Designing a minibinder against a sigma-24 subunit

The target was an RNA polymerase sigma-24 subunit of the ECF subfamily, from Verrucomicrobiota, or possibly one domain of it. The site spread over several helices and nearby loops, mixing hydrophobic and charged side chains.

The target sequence: MDPQLPSEPWRTWLEAGARRFLLFARDQTRSEADARDVLQEALFESWRRHGHAPPPEALVFATIRRRAIDLARREQRRERRELAAPEWFGTQSEEPGLDAELEHAVKALPPHLREVVVLKIWSALTFQQIADTLGMPLNTAASRYRYALEHLRESLKELRP

The starting binder, 63 residues long: SEAEILERKIAEAEERIRNSRSEEDPRDAFKDWLGFVVRLNIVRAEANGEPTFSEIGMQVLYG

Backbone model:
């Protein structure tokens, strides 16, 4: 039987979590267009393979991350599109986002810390799920998270007058 | 309401998926469907008074 629509459990699962996936896709890419494209491709593949039941969230986040990395490699940079990197969610869009101070502090984190903090704070994953998404031990995910929080608090302190 | 509009657009995109015999790439209908689903999630979170991503971050950092 060809799956013509996602099953109701798959759809309900996605409706509850979709903005978390989009926020992570934006974190992993350089433009809103790339974020949406990476997200669409990751979820289309999930639906075509397993549309009868929700996949593990760690698998979806891992797919988003992998596709974003592959996209960055292939693009070779047509150029720096705009001087301002696309803002997460953009406060001009209808989608929720981070204010400029918080976004700047998060974007200034080293990538290996940034991905852990985004997945924990905004994707609401457990440390086990983060470990699965990133392919690392649970205690490594937890320690990176704690270090990233300290880094963020220090960065925000410097960015506040 | 914006939620009601989005639910109608989702249903329309679902109908496009069901009826995509040969004229439309199913990726296009799915892309529209996904966009509406994401937006509906955002609209409902706001209507329910769920904290914004900025509020969540500030609560973790300072709260």
């Amino acid at each position: 039987m060809d799956p013509q629509l996602p099953s109701e459990p798959w759809r309900t699962w996605l409706e509850a979590g979709a903005r978390r996936f989009l926020l992570f896709a934006r974190d992993q890419t350089r433009s809103e267009a790339d974020a949406r494209d990476v997200l669409q491709e990751a979820l289309f593949e999930s639906w075509r393979r397993h549309g009868h039941a929700p996949p593990p969230e760690a698998l979806v986040f891992a797919t988003i991350r992998r596709r974003a990395i592959d996209l960055a490699r292939r693009e070779q940079r047509r150029e720096r599109r705009e001087l301002a990197a696309p803002e997460w969610f953009g406060t001009q869009s209808e989608e929720p986002g981070l204010d400029a101070e918080l976004e700047h502090a998060v974007k200034a984190l080293p990538p290996h810390l940034r991905e852990v903090v985004v997945l924990k704070i905004w994707s609401a994953l457990t440390f086990q799920q983060i470990a699965d998404t990133l392919g690392m031990p649970l205690n490594t995910a937890a320690s990176r998270y704690r270090y990233a929080l300290e880094h963020l608090r220090e960065s925000l302190k410097e960015l506040r007058p | 309401s914006e939620a009601e509009i989005l639910e109608r657009k989702i249903a329309e995109a679902e109908e496009r998926i069901r009826n995509s015999r040969s004229e439309e790439d199913p990726r296009d209908a799915f892309k529209d469907w996904l966009g509406f689903v994401v937006r509906l999630n955002i609209v409902r979170a706001e209507a329910n008074g769920e904290p914004t991503f900025s509020e969540i971050g500030m609560q973790v950092l300072y709260g």

Every structure and binding outcome here was computed, and none was measured. Each step mutated the parent, meaning the best binder up to that point. In each contact described, the binder residue comes first and its target partners follow.

1. We began with glutamine in place of Pro26, in the binder's second helix, where proline only grazed the target's Phe44. According to the model, this likely enhanced binding, and the mutation was kept. Gln26 lay against Trp47 and hydrogen-bonded to Arg48, while the binder's Glu23 gained a salt bridge to Arg48. Added packing, or relieving a helix of proline, may have helped.

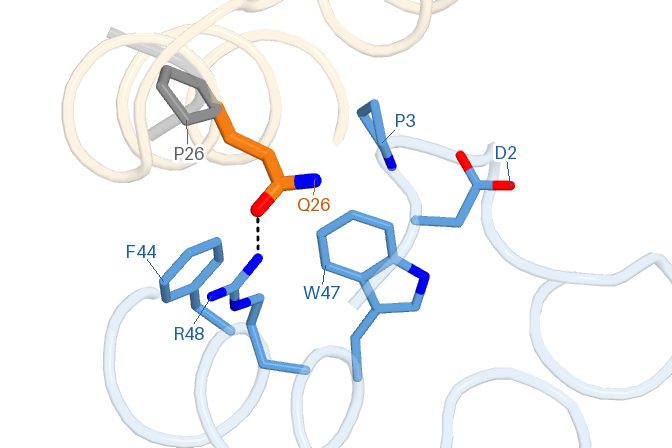
Glutamine (orange) in place of Pro26 (gray), with the target's Phe44, Trp47 and Arg48 in blue. Here and below, any dashes link polar atoms that lie close in one sampled model; the description keeps to bonds found in a majority of the models.

2. Next came phenylalanine in place of Leu34 and tyrosine in place of Leu61. Leu34, in the second helix, had touched Leu14, Gln40 and Leu43; Leu61, in the third, had touched Leu152 and hydrogen-bonded through its backbone to Arg153. Together they shifted predicted binding unfavorably, so the parent stayed. Phe34 added Leu39, while Tyr61 traded its partners for Leu156. Either ring may have fitted poorly.

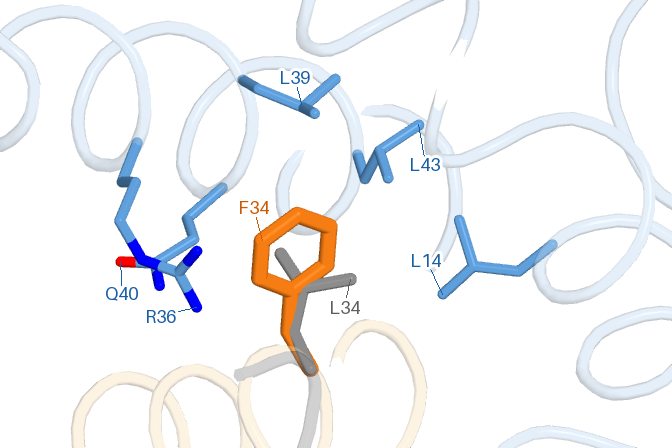
Phenylalanine in place of Leu34, near the target's Leu14, Leu39, Gln40 and Leu43.

3. This step evaluated arginine in place of Gln26, which had contacted Trp47 and Arg48. The result was modelled as about as tight a binder as the parent, and was set aside. Arg26 brought a like charge near Arg48 but still met Trp47, suggesting that packing mattered more than the hydrogen bond.

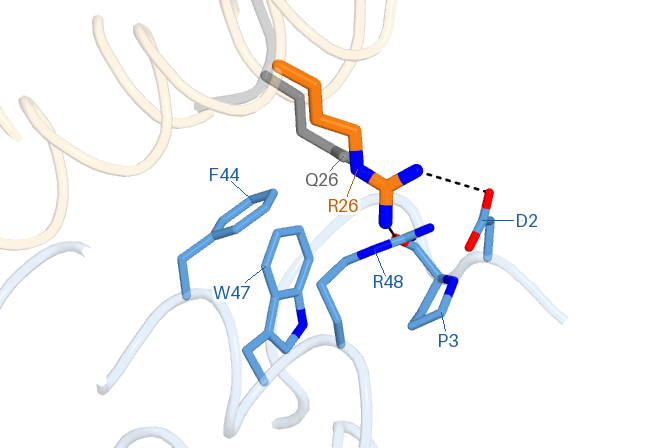
Arginine in place of Gln26, beside the target's Trp47 and Arg48.

4. Then came tyrosine in place of Phe30, a second-helix ring nestled among Pro6, Trp10, Leu43, Phe44 and Trp47. The variant was predicted to bind less strongly and was dropped. Tyr30 hydrogen-bonded to the backbone of Gln4 but lost Pro6, Trp10 and Leu43. Accommodating the hydroxyl probably drew the ring from its hydrophobic seat.

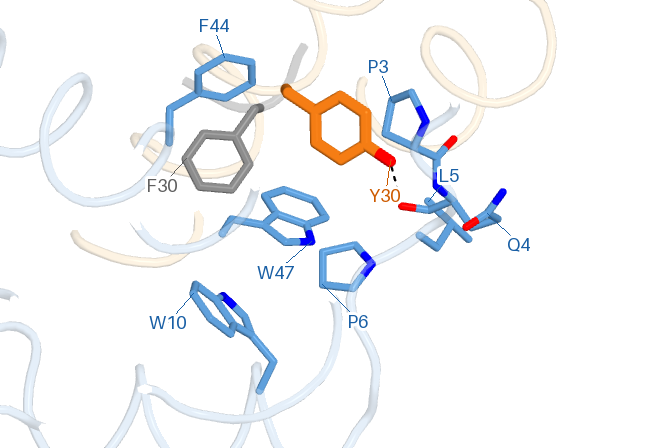
Tyrosine in place of Phe30, among the target's Gln4, Pro6, Trp10, Phe44 and Trp47.

5. In the third helix, tyrosine went in place of Ile56, which had rested on Trp122. Predicted affinity afterwards was essentially unchanged, and the parent stayed. Tyr56 rested on Ile121 instead, perhaps an even exchange of hydrophobic contacts.

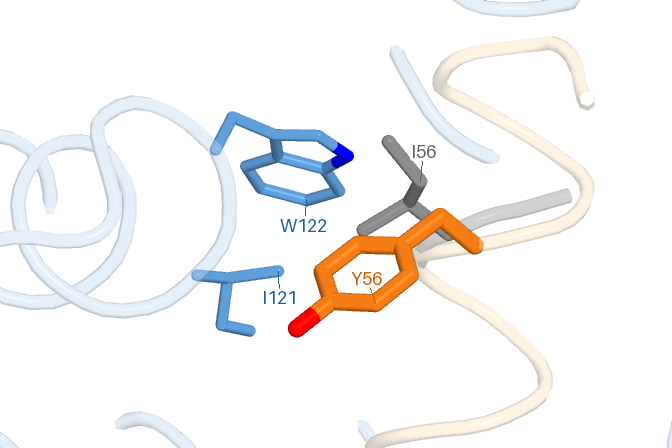
Tyrosine in place of Ile56, by the target's Ile121 and Trp122.

6. Leucine in place of Glu46 altered a second-helix residue that had just brushed Thr91. The prediction was no gain, no loss, so glutamate remained. Leu46 reached Pro96, a contact possibly too peripheral to matter.

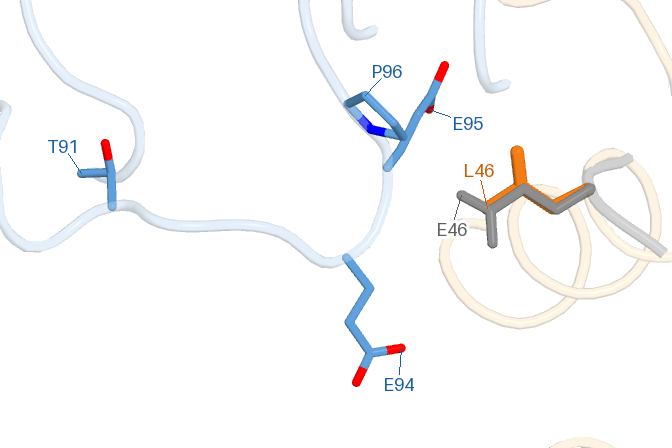
Leucine in place of Glu46, near the target's Thr91 and Pro96.

7. In the loop before the third helix, aspartate went in place of Pro51, which had scarcely met Arg19. From what the model said, this likely diminished binding, and proline stayed. Asp51 found no lasting partner, and the binder's Phe53 left Arg19 for Trp88, Leu102 and Glu103. Proline's rigidity may have held the loop in position.

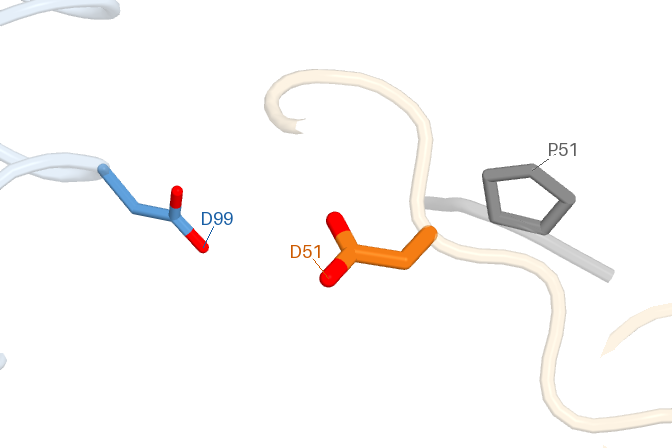
Aspartate in place of Pro51, with the target's Asp99 and the old binder laid onto the new pose.

8. Lysine in place of Arg27 changed a second-helix residue that had formed a salt bridge with Glu41 and leaned on Phe44. It left computed binding where it was and was not retained. Lys27 preserved both interactions, so either long, positive side chain apparently served.

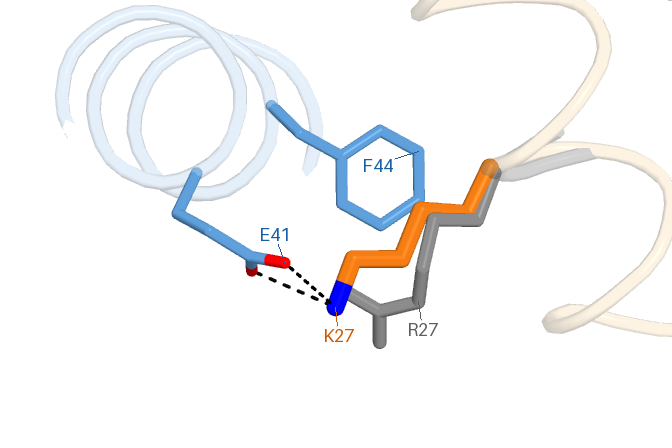
Lysine in place of Arg27, beside the target's Glu41 and Phe44.

9. This step paired valine in place of Arg27, the partner of Glu41 and Phe44, with arginine in place of Leu34, the partner of Leu14, Gln40 and Leu43. The result was a looser predicted binder than the parent, and was discarded. Val27 lost the salt bridge; Arg34 hydrogen-bonded to Gln40 but left Leu14 and approached the positive Arg36. Either change in charge could have been responsible.

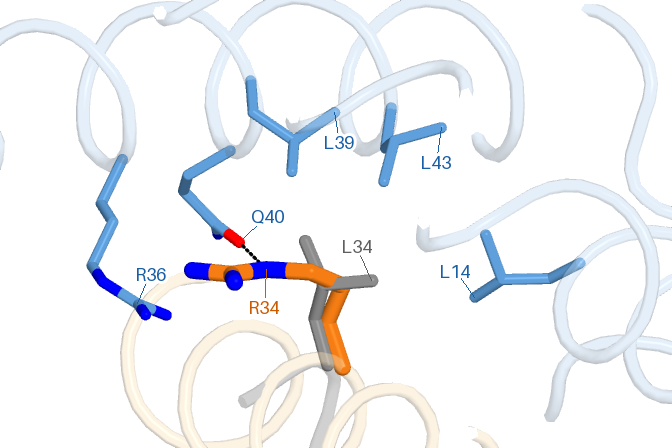
Arginine in place of Leu34, near the target's Arg36, Gln40 and Leu43.

10. Next was glycine in place of Asn41, which had hydrogen-bonded from the second helix to the backbone of Glu15. In the model, this variant probably bound more strongly, and it became the parent. Gly41 hardly reached Glu15, but the binder's Leu40 now touched that glutamate, and its Arg44 formed a salt bridge with it. The binder's Pro51 also gained a backbone hydrogen bond to Arg19. Removing a side chain may have let its neighbors settle closer.

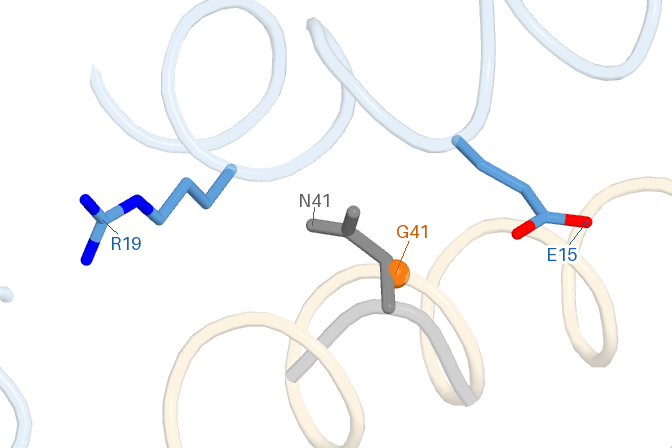
Glycine in place of Asn41, by the target's Glu15 and Arg19.

11. Near the end of the third helix, phenylalanine went in place of Tyr62, which had touched Arg160. Expected affinity was about the same, and the parent stood. Phe62 additionally met Arg153, Leu156 and Pro161, so the contacts alone did not explain the flat result.

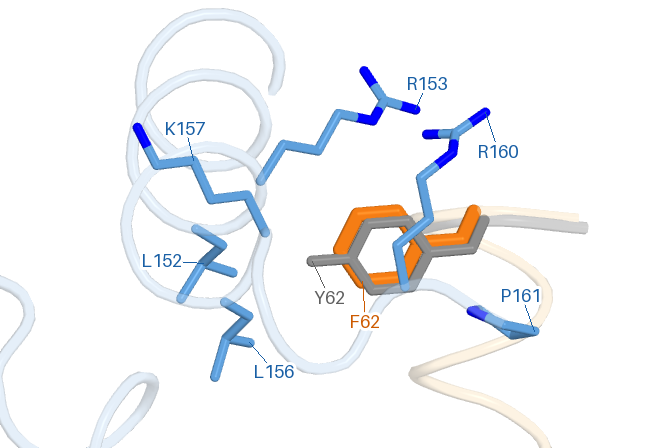
Phenylalanine in place of Tyr62, among the target's Arg153, Leu156, Arg160 and Pro161.

12. Methionine in place of Gln26 revisited the contact with Trp47 and Arg48. The model showed neither gain nor loss, and glutamine stayed. Met26 gave up the hydrogen bond but kept Trp47, again suggesting that packing was what counted.

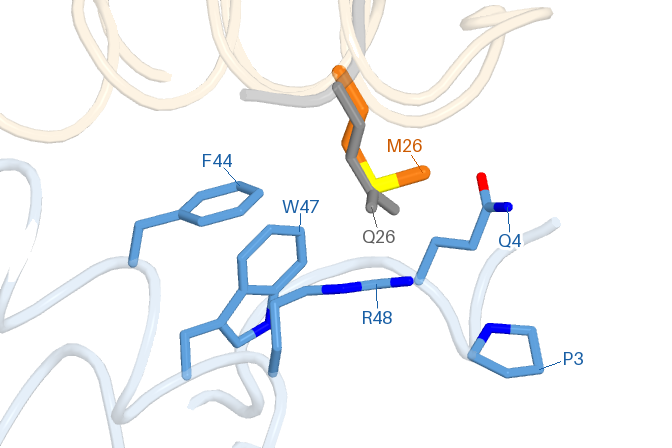
Methionine in place of Gln26, beside the target's Trp47 and Arg48.

13. Then came phenylalanine in place of Glu14, which had touched Leu5 from the first helix, and arginine in place of Glu23, which had paired with Arg48 from the second. By the model's account, they likely had no effect on binding, and neither was kept. Phe14 added Pro6, while Arg23 faced Arg48 with a like charge. The effects may have cancelled, or both been small.

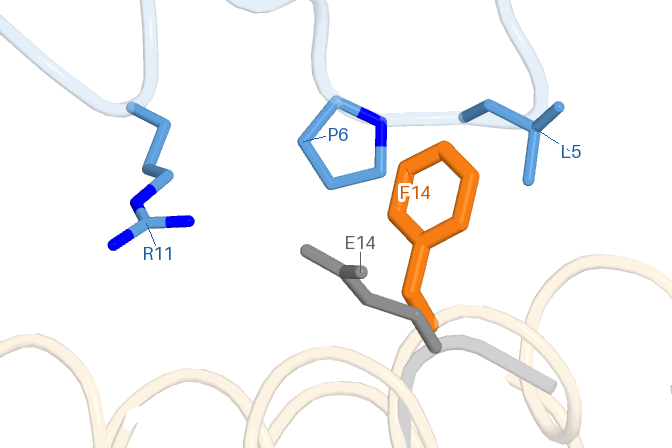
Phenylalanine in place of Glu14, near the target's Leu5, Pro6 and Arg11.

14. Glutamate in place of Gln26, the partner of Trp47 and Arg48, came with histidine in place of Leu40, which had lain against Glu15. Placed in the parent, they shifted predicted binding unfavorably and were dropped. Yet Glu26 kept Trp47 and formed a salt bridge to Arg48, and His40 hydrogen-bonded to Glu15. Stripping water from these polar groups may have cost more than they gained, though neither mutation was tested alone.

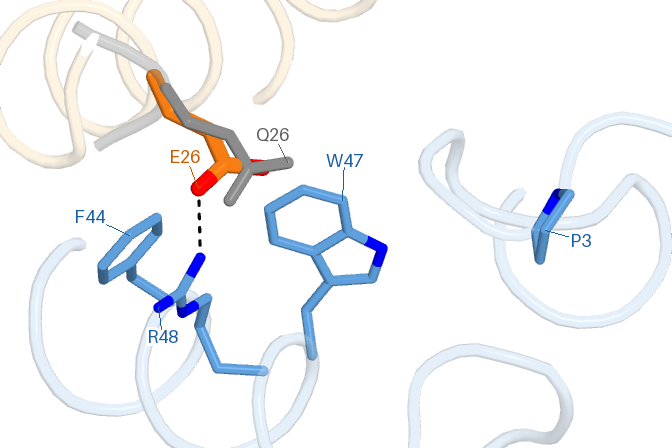
Glutamate in place of Gln26, by the target's Trp47 and Arg48.

15. This step evaluated proline in place of Arg44, which had paired with Glu15 while sitting near the positive Arg11. The result was predicted to be a far looser binder than the parent, and was rejected. Pro44 had no stable target contact. Besides removing the salt bridge, proline probably distorted the second helix.

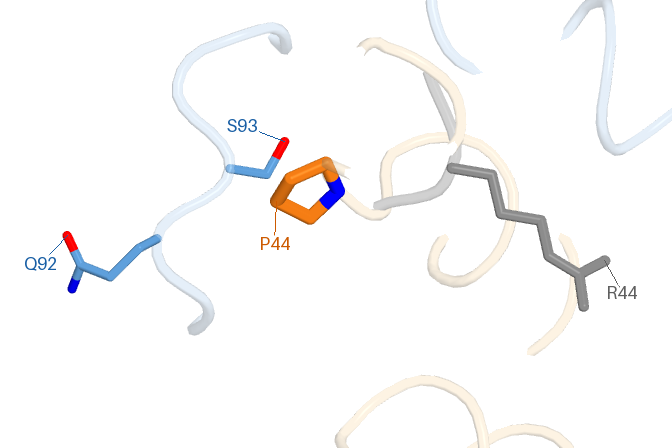
Proline in place of Arg44, with the target's Gln92 and Ser93 and the old binder laid onto the new pose.

16. Phenylalanine in place of Leu34 returned, now with valine in place of Leu61. Leu34 had touched Leu14, Gln40 and Leu43, and Leu61 had touched Leu152 and Arg153. As modelled, the variant probably bound as strongly, and the parent stayed. Phe34 exchanged Leu14 for Leu39; Val61 lost Leu152 but kept its backbone hydrogen bond to Arg153. This hinted that tyrosine was the trouble in step 2, although the parents differed.

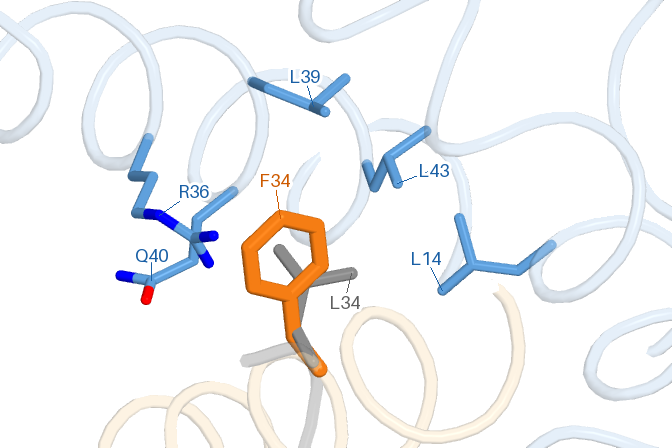
Phenylalanine in place of Leu34, among the target's Leu14, Leu39, Gln40 and Leu43.

17. Valine in place of Leu34, the partner of Leu14, Gln40 and Leu43, was combined with phenylalanine in place of Tyr62, the partner of Arg160. Predicted affinity improved, and both were kept. Val34 retained the same partners, Phe62 added Arg153, Leu156 and Pro161, and the binder's Lys31 gained a salt bridge to Asp37. Since phenylalanine alone had been neutral, the smaller valine probably eased the fit, by itself or in combination.

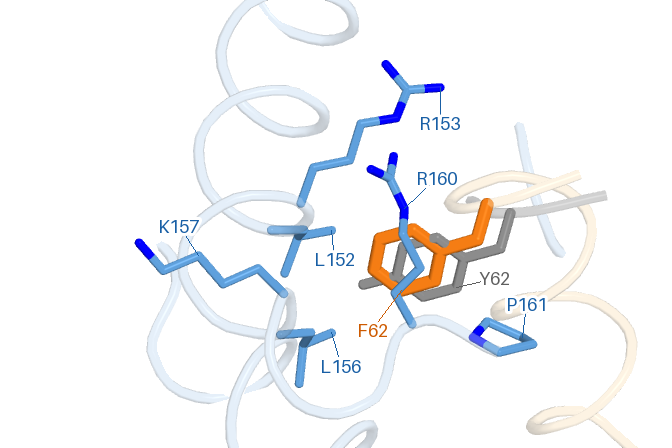
Phenylalanine in place of Tyr62, near the target's Arg153, Leu156, Arg160 and Pro161.

The best design came from step 17 and carried Gln26, Val34, Gly41 and Phe62. It was predicted to bind far better than the start, with a confidently modelled interface.

Its sequence: SEAEILERKIAEAEERIRNSRSEEDQRDAFKDWVGFVVRLGIVRAEANGEPTFSEIGMQVLFG

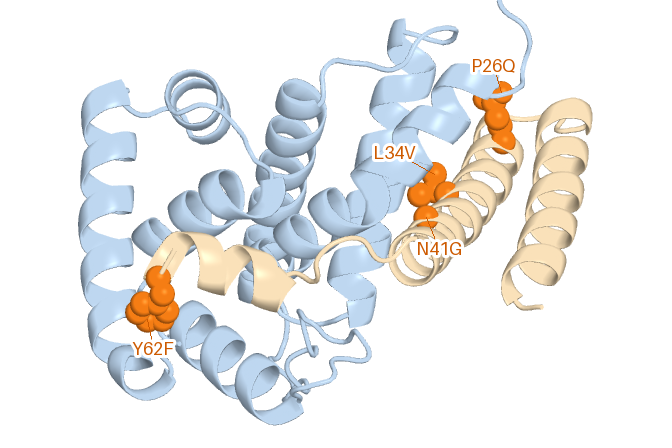
The final complex, with the target pale blue, the binder pale orange and the side chains that differ from the start as orange spheres.

So what did this target want? The predictions favored a hydrophobic face on the binder's second helix, with Phe30, Trp33, Val34, Val37 and Val38 covering the target's surface around Trp10, Leu14 and Leu43. On the third helix, Phe53, Ile56, Val60, Leu61 and Phe62 covered the target around Trp122, Arg153 and Leu156.

In the binder, they favored phenylalanine at 30, a side chain reaching the target's Trp47 at 26, probably a compact hydrophobe at 34, glycine at 41 and proline at 51. Positive residues at 27 and 44 suited the target's Glu41 and Glu15. They argued against a hydroxyl on ring 30, aspartate at 51 and, less certainly, arginine at 34 or tyrosine at 61. Above all, they argued against proline at helical position 44.